# Mutating a minibinder against glucose-6-phosphate isomerase

The surface this minibinder covers on its target, glucose-6-phosphate isomerase from Bacillota, is built from a strand, two helical stretches and nearby loops. It offers tyrosine rings to pack against, set among charged lysines and glutamates. The structures described here are computed, and every effect on binding is likewise a prediction rather than a measurement.

Target sequence: MKVIEPSVIHHIQNGVLEGKDIESYTKRYHEVNYLYEKQREDDPIVYEVYSYSKGKDILGNLNWGLTVLKPVYSHNECNMTKGHFHVNKDCAEIYFGIAGVGLLLLMDEEGHTWAEKVYEGSLHHIDGRIAHRLVNTGDEDLKVGACWPTSAGHDYHAIEKREFGYRVYKRNGQIEFEKR

Starting binder: MNYTEEEAKALIRDFMRKGLGFTDAEIEAFMDNPEEMRKMFEAMRKNAGNLDMILDDMYDIIRQWRKQQ

Backbone model:
Amino acid sequence: MKVIEPSVIHHIQNGVLEGKDIESYTKRYHEVNYLYEKQREDDPIVYEVYSYSKGKDILGNLNWGLTVLKPVYSHNECNMTKGHFHVNKDCAEIYFGIAGVGLLLLMDEEGHTWAEKVYEGSLHHIDGRIAHRLVNTGDEDLKVGACWPTSAGHDYHAIEKREFGYRVYKRNGQIEFEKR
Amino acid sequence: MNYTEEEAKALIRDFMRKGLGFTDAEIEAFMDNPEEMRKMFEAMRKNAGNLDMILDDMYDIIRQWRKQQ
């Protein structure tokens, strides 16, 4: 019987995802500043994404990923991912909190928005009909693992037409929600 | 996978029309801007072989352009 090393390791202690077949990208503030009500003047890195995939758009196949969302505030507005619905409504997704603190904003197809707290060890099932967006509410990187089907897709048009119902701010140490 | 210029333009039009619901007039206004098209071609080259990342970058480019209009 042949025993081999895995090609990928997700290091639990520091949240690092490394190995073979990992793709990554970063976003700088200027690329996504359209998300925020008031913009910063500098251009920090706002998030990094790492993805392990063994083939795209293969029925039943899964991706594993890591999102590292920086503690960057835009005039007190918390840093966030752009959010999306899945193209394939049968495809759920799992998020797993690794480090930091934040919120997972969730929105149904009627625009109703709610949130789940994200922290080390939090586990989130996201139904395929529910849009999702990470928000960093802390002072350190928010690190979230993810598992999703390769056939899920990202529906940007649906988000553009039906935005999440609230903006999220941190003012005087308190998380505040402003209805859009 | 590398795209020819014509394949890249076709992808951009298809994404804007079918993916984002833009009109033909809006699409041509975007595509007539050389700076925006340069960003699009760079995103496609940077993320060659990963359509999801290409579309993610293209979306940000289009949203930035739209905010400036």

The binder rests mainly on its fourth helix, which meets target Y25, K27, Y34, K82, Y156 and E160. Its first helix lies beside target Y156 and H157. Each round mutates the baseline, meaning the best design so far, and is compared with it.

## Round 1: Q64->V

Binder Q64, in the fourth helix, hydrogen-bonds to target N33 and the H30 backbone and rests against Y34. What does valine do here?

Prediction: Predicted binding is improved, and Q64->V enters the baseline. Valine gives up the hydrogen bonds and packs against target E31 and Y34. A compact nonpolar group may suit this spot beside the ring better than a flexible amide.

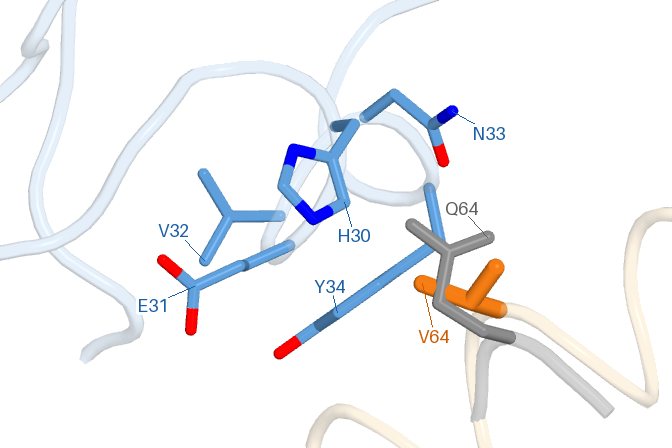
Q64->V beside target H30 through Y34, with the old side chain gray, the new one orange and target residues blue. Only one of the repeated predictions is pictured each time, with dashes for its possible hydrogen bonds; the discussion ignores those that don't recur across predictions.

## Round 2: R63->M and K67->R

Binder R63 and K67, a helical turn apart, both lean on target Y34. What if they become methionine and arginine?

Prediction: The pair is predicted to be helpful, and both are kept. Both new residues still touch target Y34, while R67 also meets target Q39 and hydrogen-bonds to the backbone of N33, Y36 and E37. Arginine's several donors plausibly suit this stretch, though neither mutation can be credited alone.

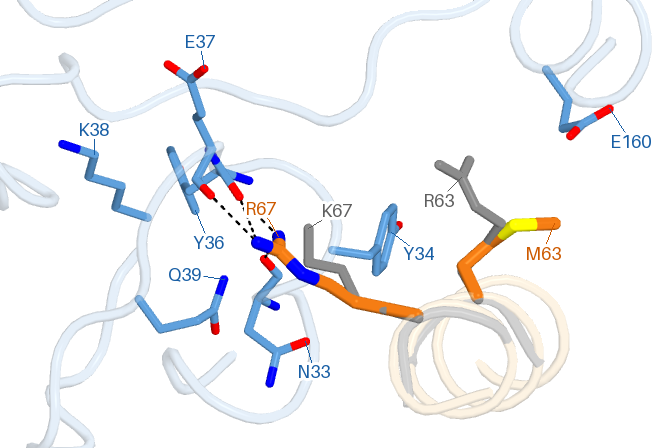
R63->M and K67->R with target N33, Y34, Y36, E37, Q39 and E160.

## Round 3: L20->F

In the binder's first helix, L20 sits against target Y156. How does an aromatic ring fare in its place?

Prediction: Predicted binding is essentially unchanged, so leucine stays. F20 lies against target H157 instead, as does binder F15, while binder D56 and Y59 add contacts with target Y156. The exchange appears to be an even one.

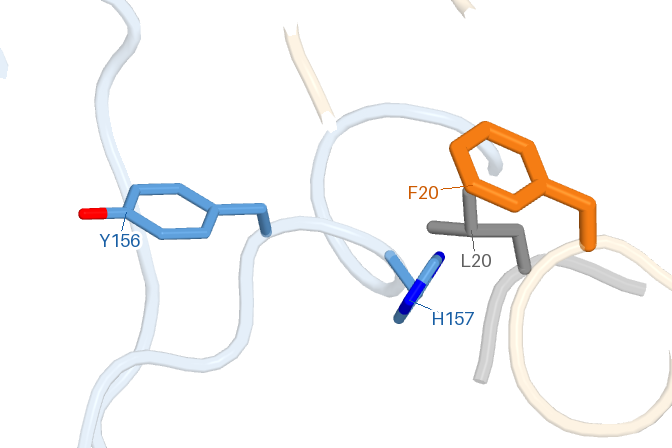
L20->F with target Y156 and H157.

## Round 4: N50->Y

From a binder loop, N50 hydrogen-bonds to target E23. What follows from a change to tyrosine?

Prediction: Predicted binding is sharply reduced, and the mutation is dropped. Y50 meets target K56 and the binder shifts, gaining some contacts around target Y156 but pulling its M53 off target Y25 and its Y59 off Y156. The bulky ring probably does not fit the earlier arrangement.

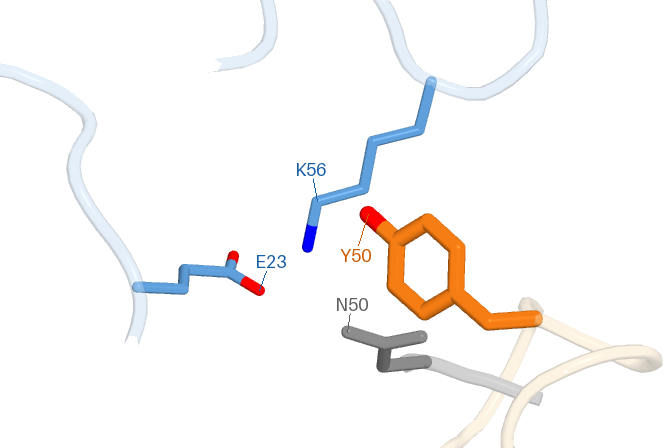
N50->Y with target E23 and K56.

## Round 5: D56->N and Y59->R

In the fourth helix, binder D56 forms salt bridges with target K27 and K82 and a hydrogen bond with Y156. Binder Y59 nestles against target Y34, K82 and Y156. What happens with asparagine and arginine?

Prediction: This is predicted to be very harmful, and neither is kept. The binder can no longer be placed reliably. Removing a negative charge and adding a positive one beside two lysines is a likely cause, but the mutations' shares cannot be separated.

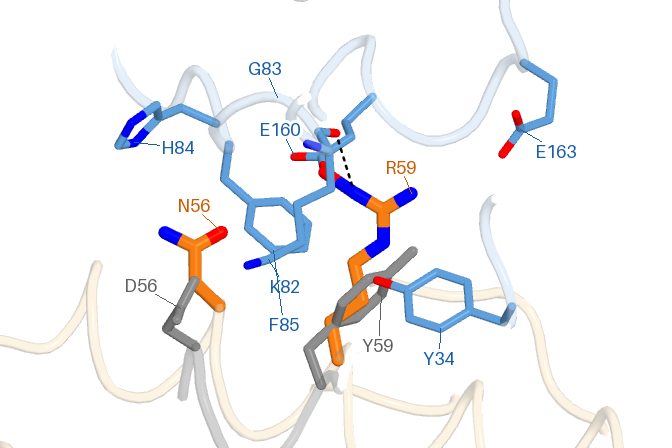
D56->N and Y59->R with target Y34, K82 through F85, E160 and E163.

## Round 6: L20->N

Binder L20 offers a nonpolar surface to target Y156. What if it becomes a polar asparagine?

Prediction: The swap is predicted to be harmless but brings no gain, so the baseline stands. N20 touches target K161, and binder F15 takes over from G19 in hydrogen-bonding to target H157. Leucine's packing seems dispensable.

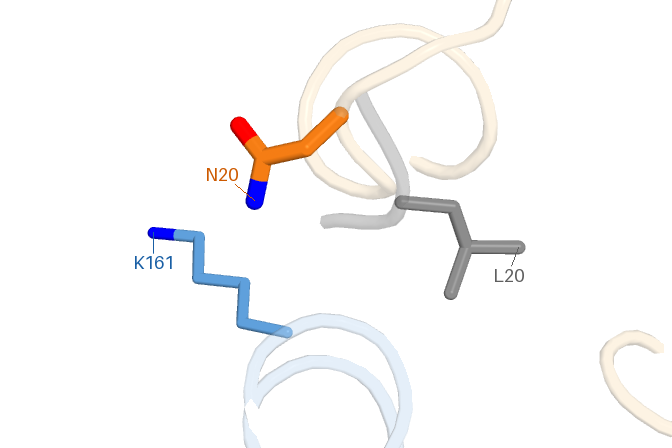
L20->N near target K161, with the old binder laid onto the new pose.

## Round 7: D60->V

Midway along the fourth helix, binder D60 pairs with target K27 and K82, and both touches and hydrogen-bonds to Y34. How does valine compare?

Prediction: Predicted binding is greatly reduced, and D60 stays. No dependable bound arrangement emerges. Valine can supply neither the charge nor the hydrogen bond, which probably leaves the lysines without a central partner.

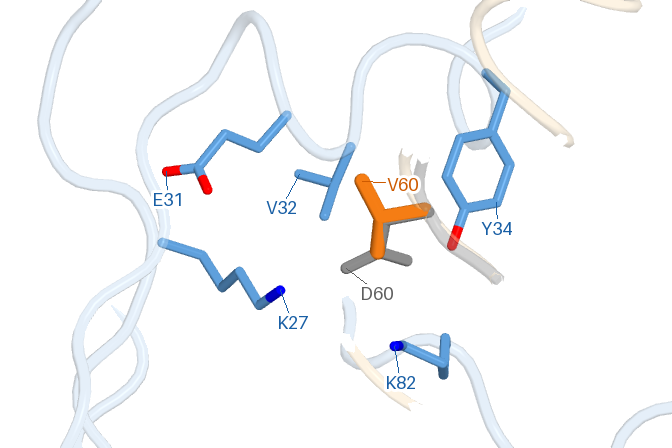
D60->V laid onto the earlier design's pose, with target K27, E31, V32, Y34 and K82.

## Round 8: G21->H

Binder G21, in the loop after the first helix, only grazes target H157. What does adding a histidine side chain do?

Prediction: It leaves predicted binding about unchanged and is not adopted. H21 rests against target H157 and hydrogen-bonds to it. Losing glycine's backbone freedom may offset the new contact.

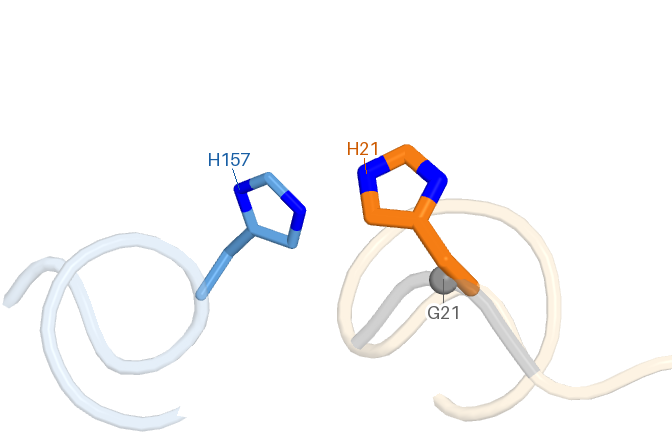
G21->H with target H157.

## Round 9: Y59->K and R66->Q

Binder Y59 contacts target Y34, K82 and Y156, while R66, further along the same helix, forms a salt bridge with target E160. What comes of lysine and glutamine?

Prediction: Together they are predicted to be strongly harmful, and both are discarded. K59 merely brushes target Y34 and K82, and Q66 has no lasting partner. The binder shifts, and its R67 loses hydrogen bonds to target Y36 and E37. The missing ring, the missing salt bridge or both could be responsible.

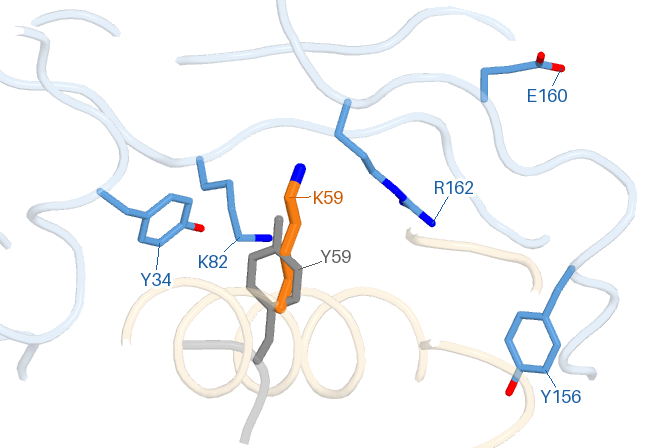
Y59->K with target Y34, K82, Y156, E160 and R162.

## Round 10: L20->I and V64->I

Binder L20 touches target Y156, and binder V64 touches target E31 and Y34. What if both become isoleucine?

Prediction: Predicted binding is reduced, so the baseline holds. I20 moves to target E160, while I64 keeps valine's partners. Binder D57 now lies near target E31, which is also negative. The larger residue at 64 may nudge the helix unfavorably, although it is not tested alone.

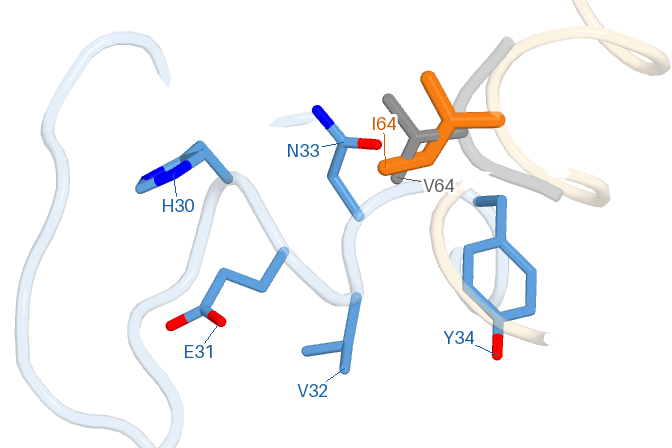
V64->I with target H30 through Y34.

## Round 11: L20->E

How does the design respond when binder L20, lying against target Y156, becomes a charged glutamate?

Prediction: Predicted binding is roughly unchanged, and L20 is retained. E20 touches target K161 and makes a backbone hydrogen bond with E160, while binder F15 reaches target H157. This position seems to find alternative partners readily.

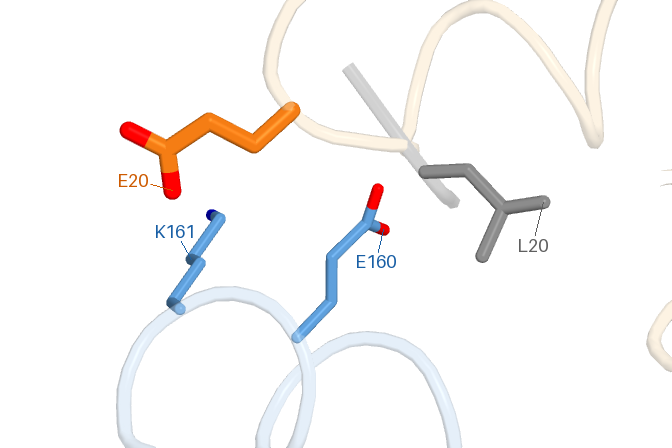
L20->E with target E160 and K161, the old binder laid onto the new pose.

## Round 12: G21->L and V64->I

Binder G21 scarcely reaches target H157, and binder V64 sits against target E31 and Y34. What do leucine and isoleucine bring?

Prediction: The combination is predicted to be harmful and is set aside. L21 contacts target H157 and I64 keeps the same neighbors, but binder R67 loses its bonds to target Y36 and E37. Binder D57 again approaches target E31. The parallel with round 10 casts suspicion on V64->I without proving it responsible.

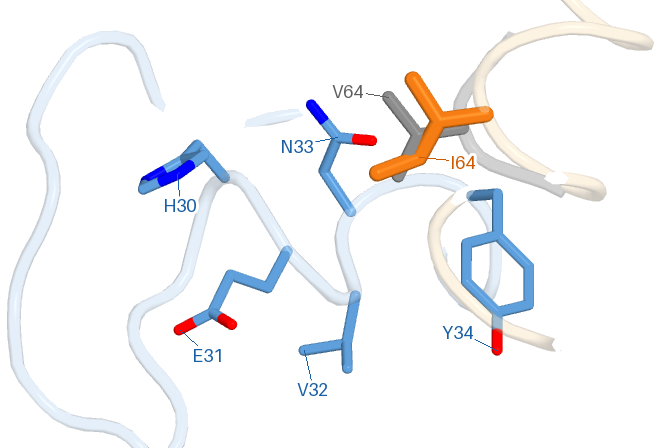
V64->I beside target H30, E31, V32, N33 and Y34.

## Round 13: N50->K

The binder's loop residue N50 shares a hydrogen bond with target E23. What is the effect of lysine?

Prediction: Lysine is predicted to be harmless, though no better, and is not carried forward. K50 makes only glancing contact with target E23, and binder D52 gains a salt bridge with target K56. The hydrogen bond thus looks optional, which points to bulk as tyrosine's problem.

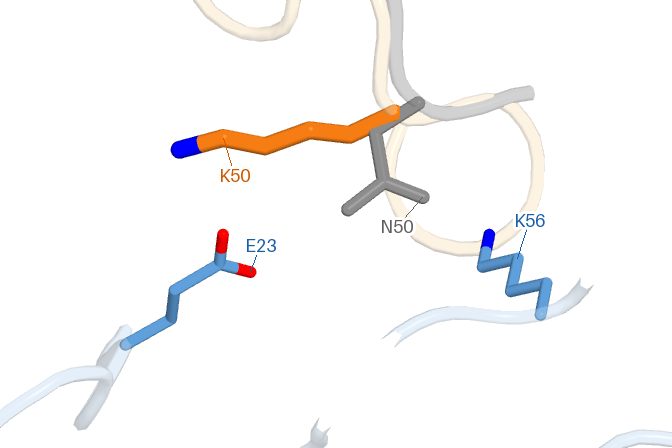
N50->K with target E23 and K56.

## Round 14: D60->N

Binder D60 engages target K27, K82 and Y34. What happens with asparagine, similar in shape but uncharged?

Prediction: Predicted binding is severely reduced, and aspartate remains. As with valine, the binder finds no convincing position. Since a polar residue of matching size cannot substitute, the negative charge is probably what matters.

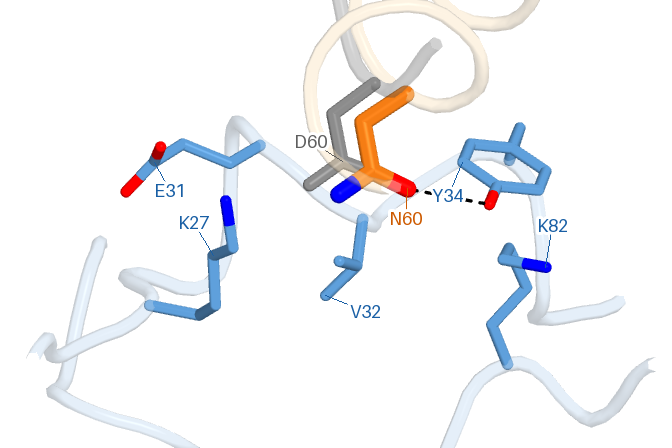
D60->N with target K27, E31, V32, Y34 and K82.

## Round 15: R66->K

Near the end of the fourth helix, binder R66 pairs with target E160. How does lysine do?

Prediction: With predicted binding about unchanged, the baseline keeps arginine. K66 forms the same salt bridge, suggesting that either long, positive side chain will serve.

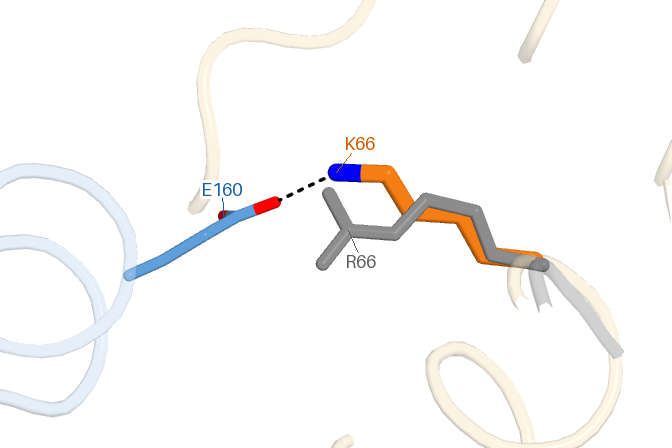
R66->K with target E160.

## Round 16: M53->R

Early in the fourth helix, binder M53 lies on target Y25. What does arginine change?

Prediction: Predicted binding is improved, and M53->R joins the baseline. R53 still lies on target Y25, despite the nearby positive charge of K27. Binder R67 trades its backbone partner, target N33, for Y34 and leaves Q39. Arginine may interact favorably with the aromatic ring, but the contacts do not clearly explain the gain.

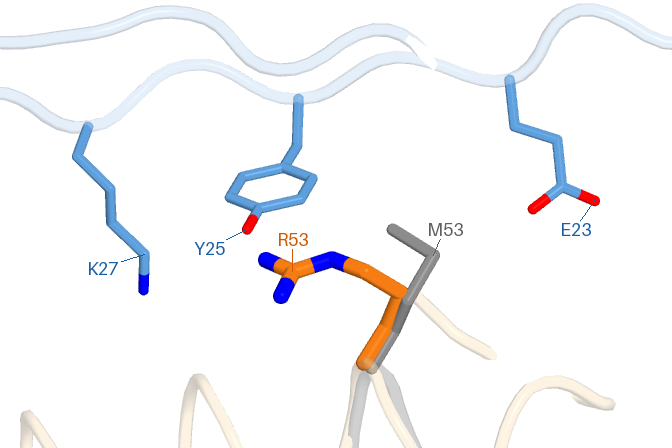
M53->R with target E23, Y25 and K27.

## Round 17: R66->Y

Binder R66 holds a salt bridge with target E160. What if tyrosine takes its place?

Prediction: The mutation is predicted to be highly harmful and is rejected. The binder's placement becomes uncertain. Given that lysine is tolerated, the likely cause is the lost positive charge, perhaps compounded by the rigid ring.

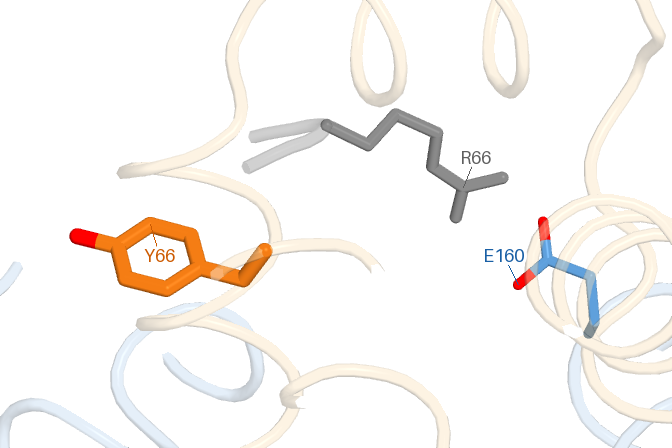
R66->Y laid onto the earlier design's pose, with target E160.

## Round 18: R45->V

Binder R45, in the third helix, has no consistent contact with the target. What does valine do there?

Prediction: Predicted binding is essentially unchanged, and the baseline stays as it is. V45 has no regular partner either, presumably because the position lies outside the interface.

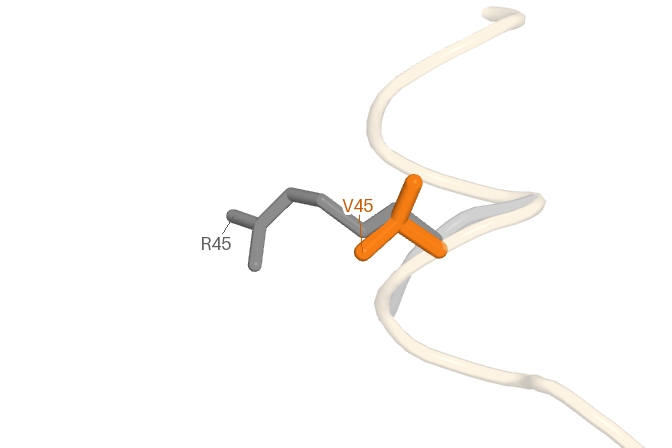
R45->V, with no target residue near enough to be drawn.

## The resulting design

The best design is the baseline from round 16, carrying M53->R, R63->M, Q64->V and K67->R. Its predicted binding is greatly improved over the start, and its interface is modelled with confidence.

Final binder: MNYTEEEAKALIRDFMRKGLGFTDAEIEAFMDNPEEMRKMFEAMRKNAGNLDRILDDMYDIIMVWRRQQ

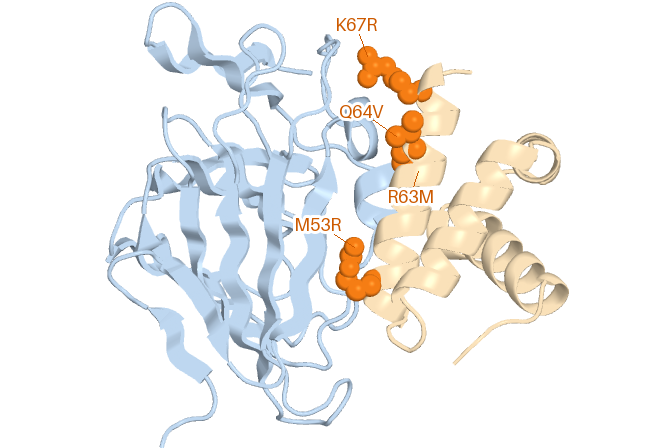
The whole final complex, with the target pale blue, the binder pale orange and side chains that differ from the start as orange spheres.

## What does this target want from a binder?

The predictions favor a helix that presents negative charge to target K27 and K82. Binder D60 is the clearest case, with D56 and D57 adding salt bridges. Opposite target E160, they favor arginine or lysine at binder position 66.

Around these charges, the favored design covers the target's tyrosines. Binder R53 lies on target Y25, binder Y59 spans target Y34 and Y156, and binder M63 and a compact V64 pack against target Y34. Binder R67 hydrogen-bonds to the neighboring target backbone. The evidence for binder positions 56, 59, 63 and 67 comes only from paired mutations.

Binder position 20 accepts varied side chains without predicted gain, and histidine at 21, valine at 45 and lysine at 50 make little difference. The predictions argue against neutralizing D60 or placing tyrosine at 50 or 66. With less certainty about the individual mutations, they also disfavor removing the charge at 56, replacing the ring at 59 with a positive residue, and enlarging V64 to isoleucine.